Redesigning a nanobody against an archaeal protein

The target is a Nitrosopumilus output domain-containing protein from an uncultured archaeon: MLPDINKVKKALVSLALEESLLEIGGSKLLHDVFRILYEKFQSYLPDCYDHPEYLRGVFSELDSGTADVFLESINEKLEEFAYQKPIGEFLLKISKIKCKVI

The starting binder is a nanobody, numbered sequentially along its chain, as is the target: DVQLQESGGGLVQAGGSLRLSCAASGSLSSFKSVGWWRQAPGKEREFVARINEDGKTVLADSVKGRFTISIDSAENTLALQMNRLKPEDTAVYYCFALTRSIYWGQGTQVTVSS

In silico complex, binder last:
């Protein structure tokens, strides 16, 4: 049975988010983001694929410099997949969300 | 794999200056961004400064006006000039480089005595 293509994209995005957070601030930062998503949205990291707006809560908790590096890292990890419309749209949405966090 | 090595840390009294350097195994201009983070004892690593591939710089609010980040193209080194140092600037300072992954140096200790 072939895997659901949307679930594959969801897993790719989730992995990019997790890797970026681990590289930036280790397990502490990753668990802080888990707490933010759970407390504010009753959600987990993979849910950000279908709900990019949840990342507003994450960006707003980070200092501006950390948030910039996080967004840039996500873009770089997903760049090779950005030709796929759902991935490209996800990247566009989170960039707009981050720009609106002041 | 990107290799980063910091140097220039040390003990300095408050109000003093230090200049940190970071050497990279590759052209610094080839990275999406390069910069500095720091970690004080018992605290989490925090962003200090970065330079993007287009040369634009970003500094943390806590160091604006006191720290300057630059690339020396001739030496292929990243530098952090730290002026008017405060005891709260005491930390291990890490060089970082961003490509598809984020690479970290081993760190250099900066200690600011009051």
């Amino acid at each position: 049975m072939l895997p659901d293509i949307n679930k594959v994209k969801k897993a790719l995005v989730s992995l990019a988010l997790e890797e970026s957070l681990l590289e930036i601030g280790g397990s502490k930062l990753l668990h802080d983001v888990f707490r933010i998503l759970y407390e504010k949205f009753q959600s987990y990291l993979p849910d950000c694929y279908d709900h990019p707006e949840y990342l507003r809560g994450v960006f707003s908790e980070l200092d501006s410099g950390t948030a910039d590096v996080f967004l840039e890292s996500i873009n770089e990890k997903l760049e090779e997949f950005a030709y796929q419309k759902p991935i490209g749209e996800f990247l566009l949405k989170i960039s707009k969300i981050k720009c609106k966090v002041i | 794999d990107v290799q980063l090595q910091e140097s220039g840390g040390g003990l300095v009294q408050a109000g003093g200056s230090l200049r940190l350097s970071c050497a990279a195994s590759g052209s610094l201009s080839s990275f999406k961004s390069v910069g500095w983070w720091r970690q004080a004892p018992g605290k989490e690593r925090e962003f200090v400064a970065r330079i993007n591939e287009d040369g634009k710089t970003v500094l943390a609010d806590s160091v604006k006006g006191r720290f300057t980040i630059s690339i020396d193209s001739a030496e292929n080194t990243l530098a952090l000039q730290m002026n008017r140092l405060k005891p709260e600037d005491t930390a291990v300072y890490y060089c970082f480089a961003l490509t598809r992954s984020i690479y970290w140096g081993q760190g250099t200790q900066v200690t600011v005595s009051s």

Every structure and outcome here is a computed prediction, and none has been confirmed by experiment.

1. Does the S33Q + L98Y variant lose affinity for the target? Result: Yes, predicted affinity falls sharply. In the starting nanobody, Leu98 of CDR3 rests against target Glu72 and Ser73, while Ser33 of CDR1 has no stable partner. Both swaps add bulk and may crowd the interface, but the variant cannot be placed reliably, so its contacts are unknown. The starting design remains the current lead.

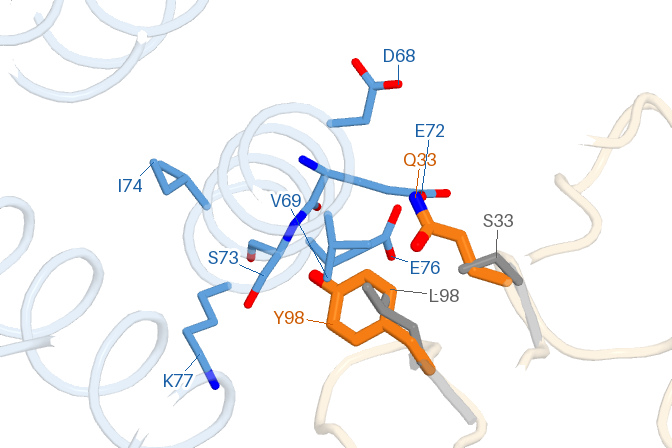
S33Q and L98Y overlaid on the earlier design's pose near target Val69, Glu72 and Ser73, with old side chains gray, new ones orange and target residues blue. Here and below, any dashes link polar atoms that lie close in one sampled model; the text follows the consensus of the predictions, so the two can differ.

2. Would K32R + D54S + T99R tighten or loosen the grip on the target? Result: Tighten it, according to the prediction. In CDR1, Arg32 keeps lysine's salt bridge to target Glu76 and also lies against Glu72, plausibly helped by its broad, flat charged tip. Position 54 in CDR2 stays out of steady contact, and position 99 in CDR3 still only grazes target Glu76. Elsewhere, binder Ser33 gains a hydrogen bond to target Glu72, and binder Phe47 reaches target Val69. All three swaps make the binder more positive, which may suit this acidic surface, and they pass together into the current lead.

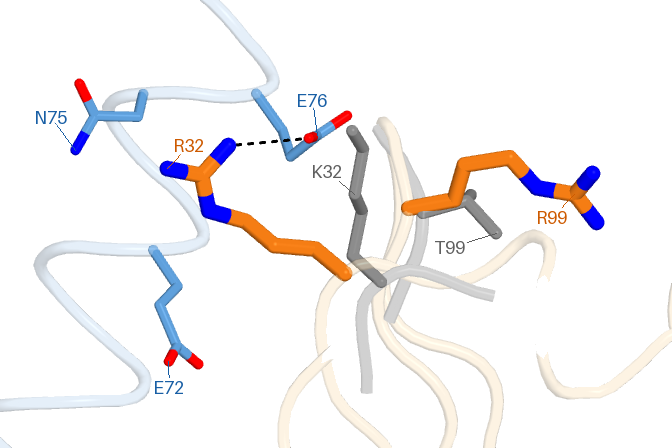
K32R and T99R beside target Glu72, Asn75 and Glu76.

3. If N52Y + I102N were adopted, would the pair be worth keeping for binding purposes? Result: No, predicted binding declines steeply, and no dependable pose emerges. The current lead's Ile102, in CDR3, nestles against target Glu23 and Ile24 and makes a backbone hydrogen bond to Glu23. Polar asparagine is probably a poor substitute beside an isoleucine. A large tyrosine at CDR2 position 52, where asparagine only brushes target Glu72, could also contribute.

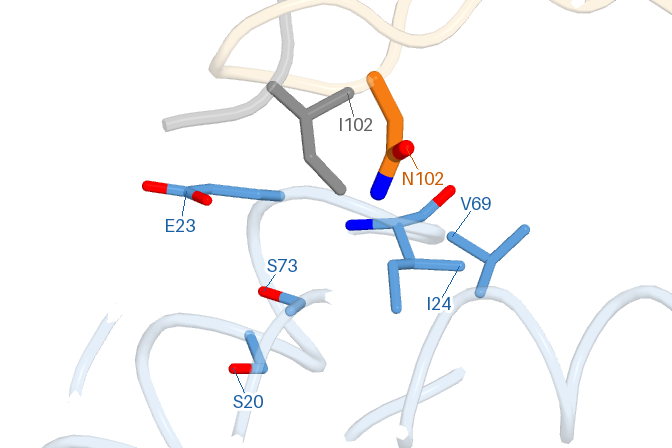
I102N near target Glu23, Ile24 and Val69.

4. Had R32P + R50Y + S101M been introduced, would the binder hold the target more firmly? Result: No, far less firmly in the prediction, which leaves its position uncertain. The variant gives up Arg32, paired with target Glu76, and CDR2's Arg50, paired with target Asp68 and Glu72. Neither proline nor tyrosine supplies the missing charge, and proline may also distort the loop. Methionine replaces a CDR3 serine that only skims target Glu23 and Lys77. The current lead stands.

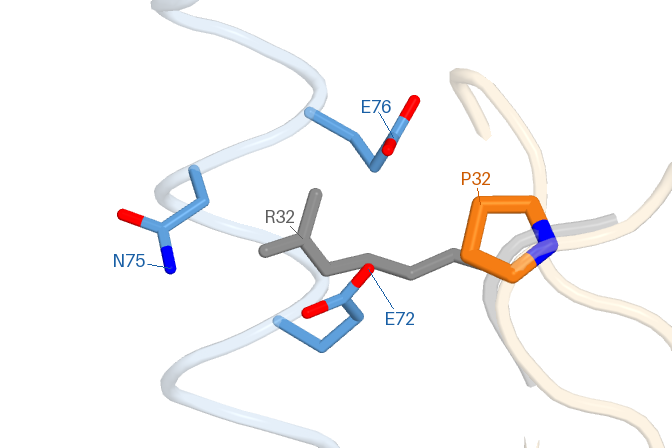
R32P beside target Glu72, Asn75 and Glu76.

5. Is binding gained or reduced with R32H + R50H + S101Y? Result: Greatly reduced, as modelled, so the swaps are dropped. His32 hydrogen-bonds to target Glu76 and His50 to target Asp68, but the salt bridges are gone. Histidine is shorter than arginine and mostly uncharged, which suggests that these acids favor a charged partner. Tyr101 stays peripheral. Binder Arg100 gains a hydrogen bond to the backbone of target Lys77, while the framework's Phe47 and Trp104 lose their packing against target Val69 and Ile24, respectively.

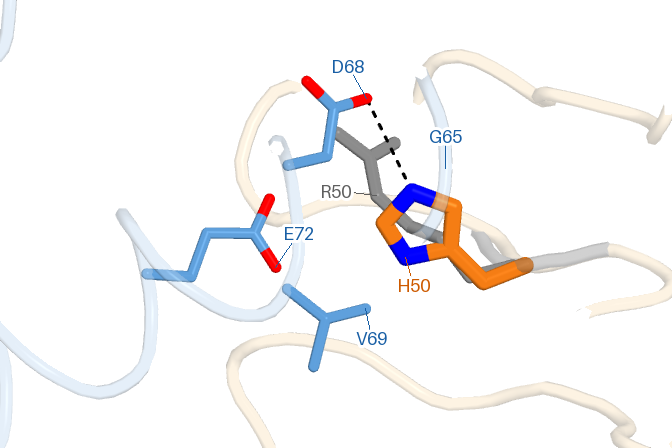
R50H near target Asp68, Val69 and Glu72.

6. Does the F96I + I102W variant lose affinity for the target? Result: Yes, the predicted loss is large, with no trustworthy placement. In the current lead, which is retained, Phe96 of CDR3 covers target Val69 and Ile102 meets target Ile24. Both replacements are hydrophobic, but one shrinks a side chain and the other greatly enlarges one. Shape may therefore matter on this nonpolar patch, though either swap could be responsible.

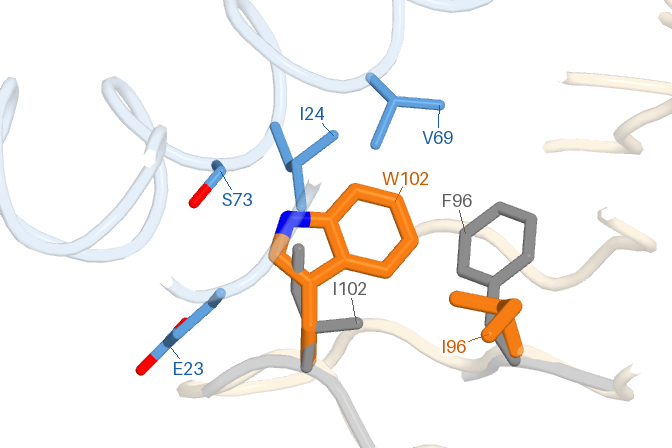
F96I and I102W superimposed on the earlier design's pose, near target Glu23, Ile24 and Val69.

7. Would R50K + L98F tighten or loosen the grip on the target? Result: Loosen it considerably, the prediction says, and the pose becomes unclear. Lysine keeps the charge at position 50 but lacks the forked tip with which arginine spans target Asp68 and Glu72. Phenylalanine puts a rigid ring where the current lead's Leu98 sits among target Val69, Glu72, Ser73 and Glu76. Both swaps look conservative, yet the pair is not tolerated and is left behind.

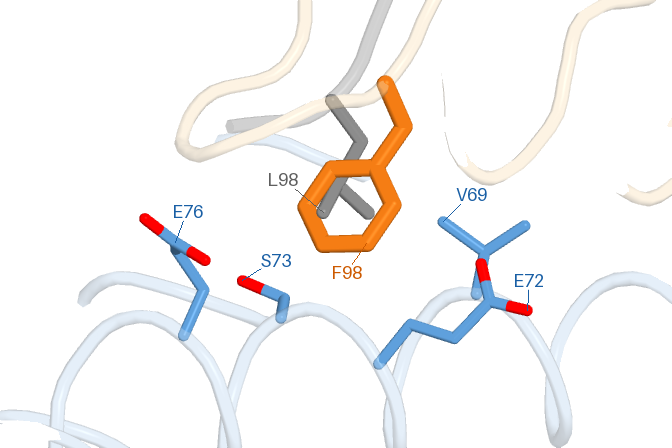
L98F among target Val69, Glu72, Ser73 and Glu76.

8. If R32D + F96W were adopted, would binding benefit? Result: No, computed binding drops heavily, and the current lead is unchanged. Aspartate brings a negative charge to the spot where Arg32 pairs with target Glu76, so repulsion is likely. Tryptophan may also be too large for the space Phe96 fills against target Val69. With no reliable structure for the variant, both explanations remain inferences.

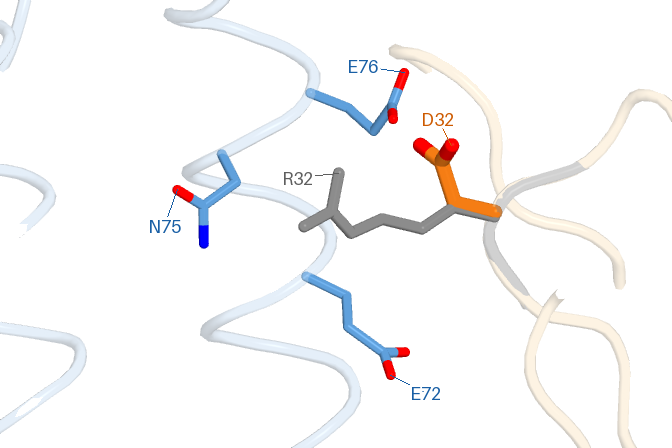
R32D laid over the earlier design's pose, beside target Glu72, Asn75 and Glu76.

9. With R50G + R100Y, would the binder hold the target more firmly? Result: No, it is predicted to hold much less firmly, and neither swap is kept. In CDR3, Tyr100 preserves the backbone hydrogen bond and packing with target Lys77 while removing a close pairing of positive charges. Gly50, however, abandons the salt bridges to target Asp68 and Glu72, which seems the likelier cause. Binder Ser33 also loses its hydrogen bond to Glu72. New salt bridges from binder Arg32 to target Glu72 and Glu79 do not make up the difference.

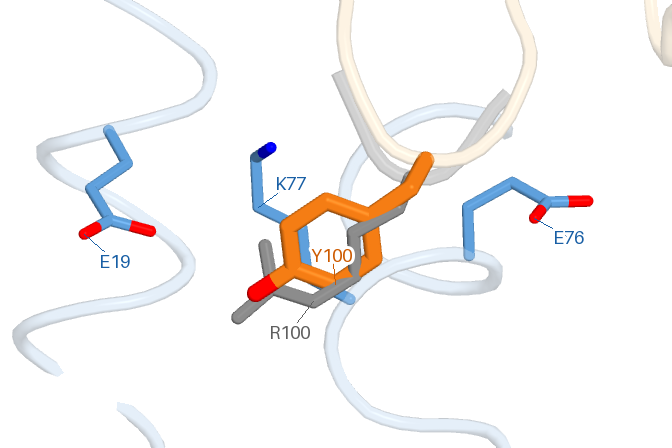
R100Y near target Glu19, Glu76 and Lys77.

10. Is binding gained or reduced with S33L + V58L + I102Q? Result: Markedly reduced in the prediction, with no settled pose, so the current lead stays. Leu33 cannot reproduce serine's side-chain hydrogen bond to target Glu72, and Gln102 brings a polar amide to the contact with target Ile24. Leu58 lengthens a CDR2 valine that only just reaches target Gly65 and Asp68. The combined result cannot tell us how each would fare alone.

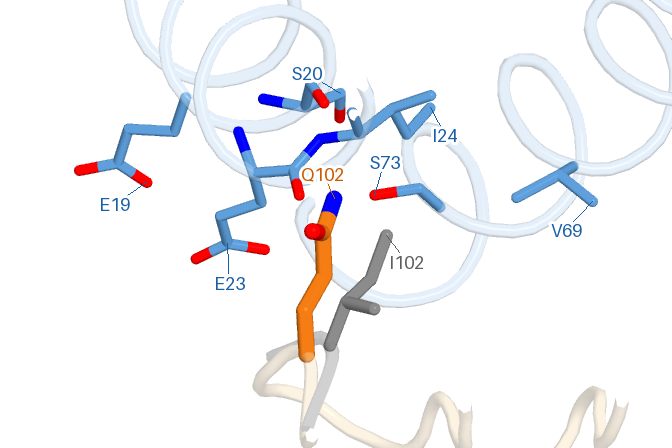
I102Q overlaid on the earlier design's pose near target Glu23, Ile24 and Val69.

11. Does the S33R + S101R variant lose affinity for the target? Result: Yes, a great deal of predicted affinity is lost, and the binder cannot be positioned with confidence. Extra positive charge might seem welcome, since binder Ser33 hydrogen-bonds to target Glu72. But arginine may not fit where serine does, and at position 101 it could approach target Lys77 as well as Glu23. Placement appears to matter more than total charge, and both serines stay.

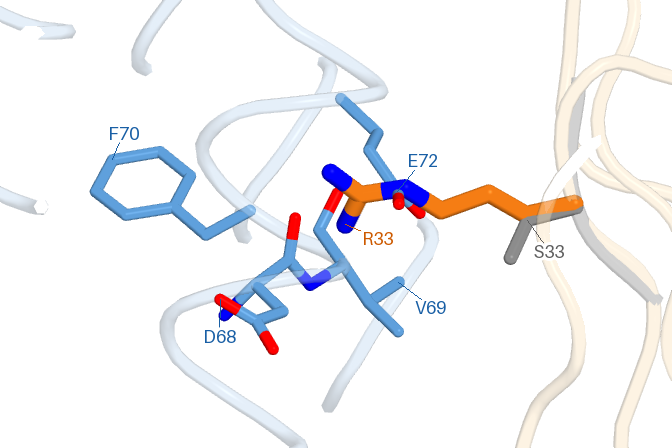
S33R superimposed on the earlier design's pose near target Asp68, Val69 and Glu72.

12. Would S101G + I102R tighten or loosen the grip on the target? Result: Loosen it severely, as computed, leaving no credible pose. Arg102 could in principle pair with target Glu23, but it replaces the compact hydrophobic group that rests on target Ile24. Glycine takes away little direct contact at position 101, though it may make CDR3 floppier. The current lead carries on.

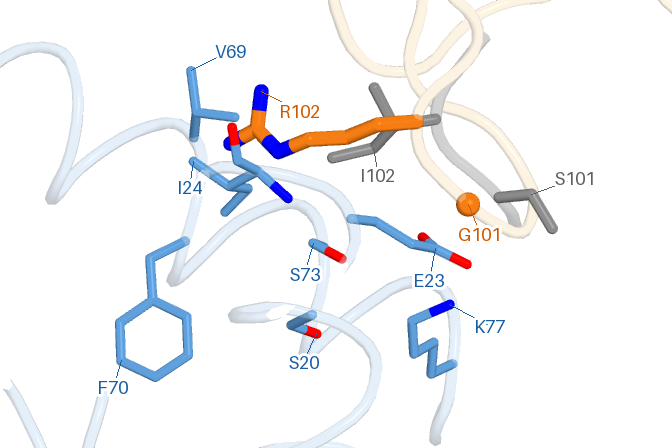
S101G and I102R near target Glu23, Ile24 and Lys77.

13. If R50E + S101R were adopted, would they be worth keeping? Result: No, predicted binding deteriorates badly, and the complex is poorly defined. Glu50 would face target Asp68 and Glu72 with a charge like their own, probably turning Arg50's attraction into repulsion. Arg101 also featured in the loss in trial 11, so the charge reversal cannot take all the blame with certainty.

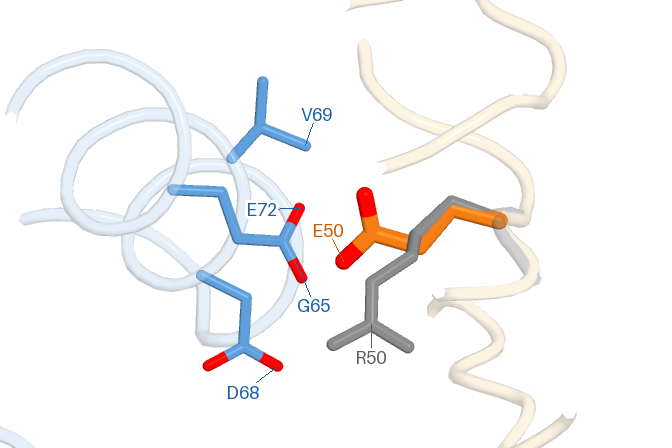
R50E beside target Asp68, Val69 and Glu72.

14. Had L98F + S101A + I102L been introduced, would the binder hold on more firmly? Result: No, its modelled hold is far weaker, its pose is in doubt, and the swaps are discarded. Ala101 trims a marginal side chain, and Leu102 merely shifts the branch point of the residue facing target Glu23 and Ile24. Phe98 is the third aromatic substitution here to accompany a large loss, hinting that leucine's seat by target Glu72 and Ser73 has little room for a ring.

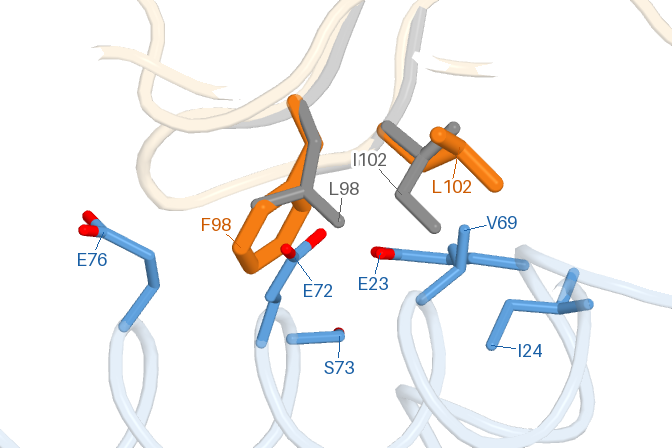
L98F and I102L with target Glu23, Ile24, Glu72 and Ser73.

15. Is binding gained or reduced with R32Y + N52S + I102K? Result: Strongly reduced, by prediction, without a convincing placement. Tyr32 cannot form arginine's salt bridge to target Glu76, and Lys102 brings charge to the hydrophobic contact with target Ile24. Either seems a likelier cause than Ser52, which shortens a residue only lightly touching target Glu72. The current lead holds.

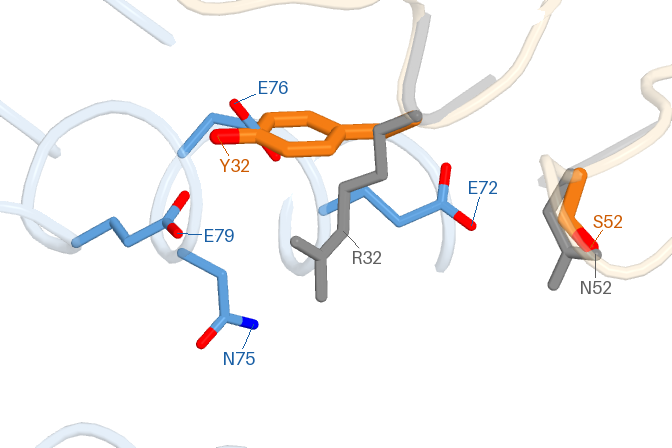
R32Y and N52S near target Glu72, Glu76 and Glu79.

16. Does the R100S + I102V variant lose affinity for the target? Result: Yes, substantially in the prediction, so it is set aside. The backbone hydrogen bonds from binder positions 100 and 102 to target Lys77 and Glu23 survive. However, Ser100 no longer lies against Lys77, and Val102, one carbon smaller than isoleucine, no longer reaches target Ile24. The lost packing apparently outweighs both relief from Lys77's like charge and a new salt bridge between binder Arg32 and target Glu79.

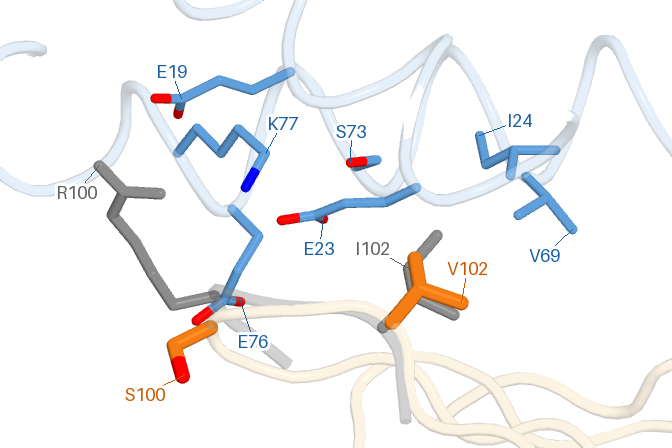
R100S and I102V with target Glu23, Ile24 and Lys77.

17. Would K56S + V58L tighten or loosen the grip on the target? Result: Tighten it, in the prediction, and the variant becomes the current lead. CDR2 position 56 has no steady contact before or after, while the longer Leu58 now sits against target Asp68, which valine only grazed. Target Glu72 trades its bonds with binder Ser33 and Arg50 for a salt bridge with Arg32, and framework Trp37 gains contact with target Val69. Leucine's reach is a plausible contributor, though it is not isolated. Its presence in trial 10 shows how a loss can conceal a usable swap.

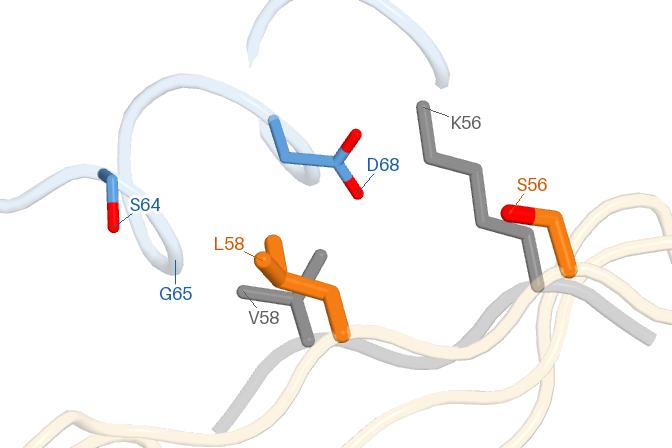
K56S and V58L with target Ser64, Gly65 and Asp68.

The best design overall comes from trial 17 and carries K32R + D54S + K56S + V58L + T99R. It is predicted to bind far better than the start, with a confidently modelled interface.

Its sequence is: DVQLQESGGGLVQAGGSLRLSCAASGSLSSFRSVGWWRQAPGKEREFVARINESGSTLLADSVKGRFTISIDSAENTLALQMNRLKPEDTAVYYCFALRRSIYWGQGTQVTVSS

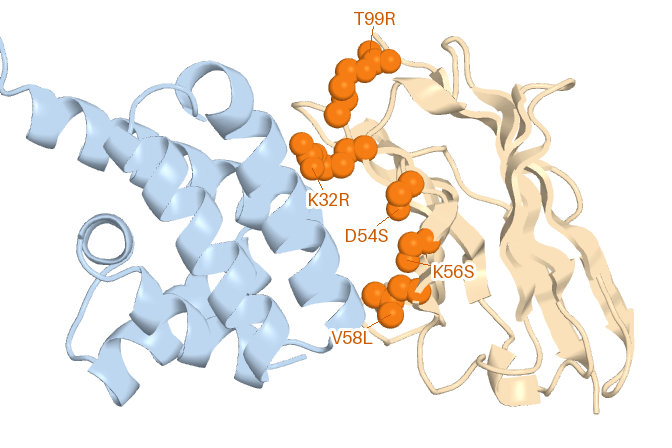
The whole final complex, with the target pale blue, the binder pale orange and the side chains that differ from the start shown as orange spheres.

So what does this target want? The predictions favor well-placed positive charge along its acidic helix. Binder Arg32 forms salt bridges with target Glu72, Glu76 and Glu79, and binder Arg50 with target Asp68, against which Leu58 also rests. Opposite charges meet again where binder Glu44 pairs with target Lys28, and binder Arg100 with target Glu19.

They also favor closely fitted hydrophobic side chains. Binder Trp37, Phe47 and Phe96 gather around target Val69, Trp37 and Ile102 cover target Ile24, and Leu98 lies along target Glu72, Ser73 and Glu76. Hydrogen bonds involving the backbone tie binder positions 102 and 104 to target Glu23, and position 100 to target Lys77.

The predictions disfavor neutral or acidic replacements for the arginines at 32 and 50, rings at 98, larger residues at 33, and every alternative tried for Phe96, Ser101 and Ile102. Since each trial combines swaps, these are patterns across variants, and no single substitution is proven responsible.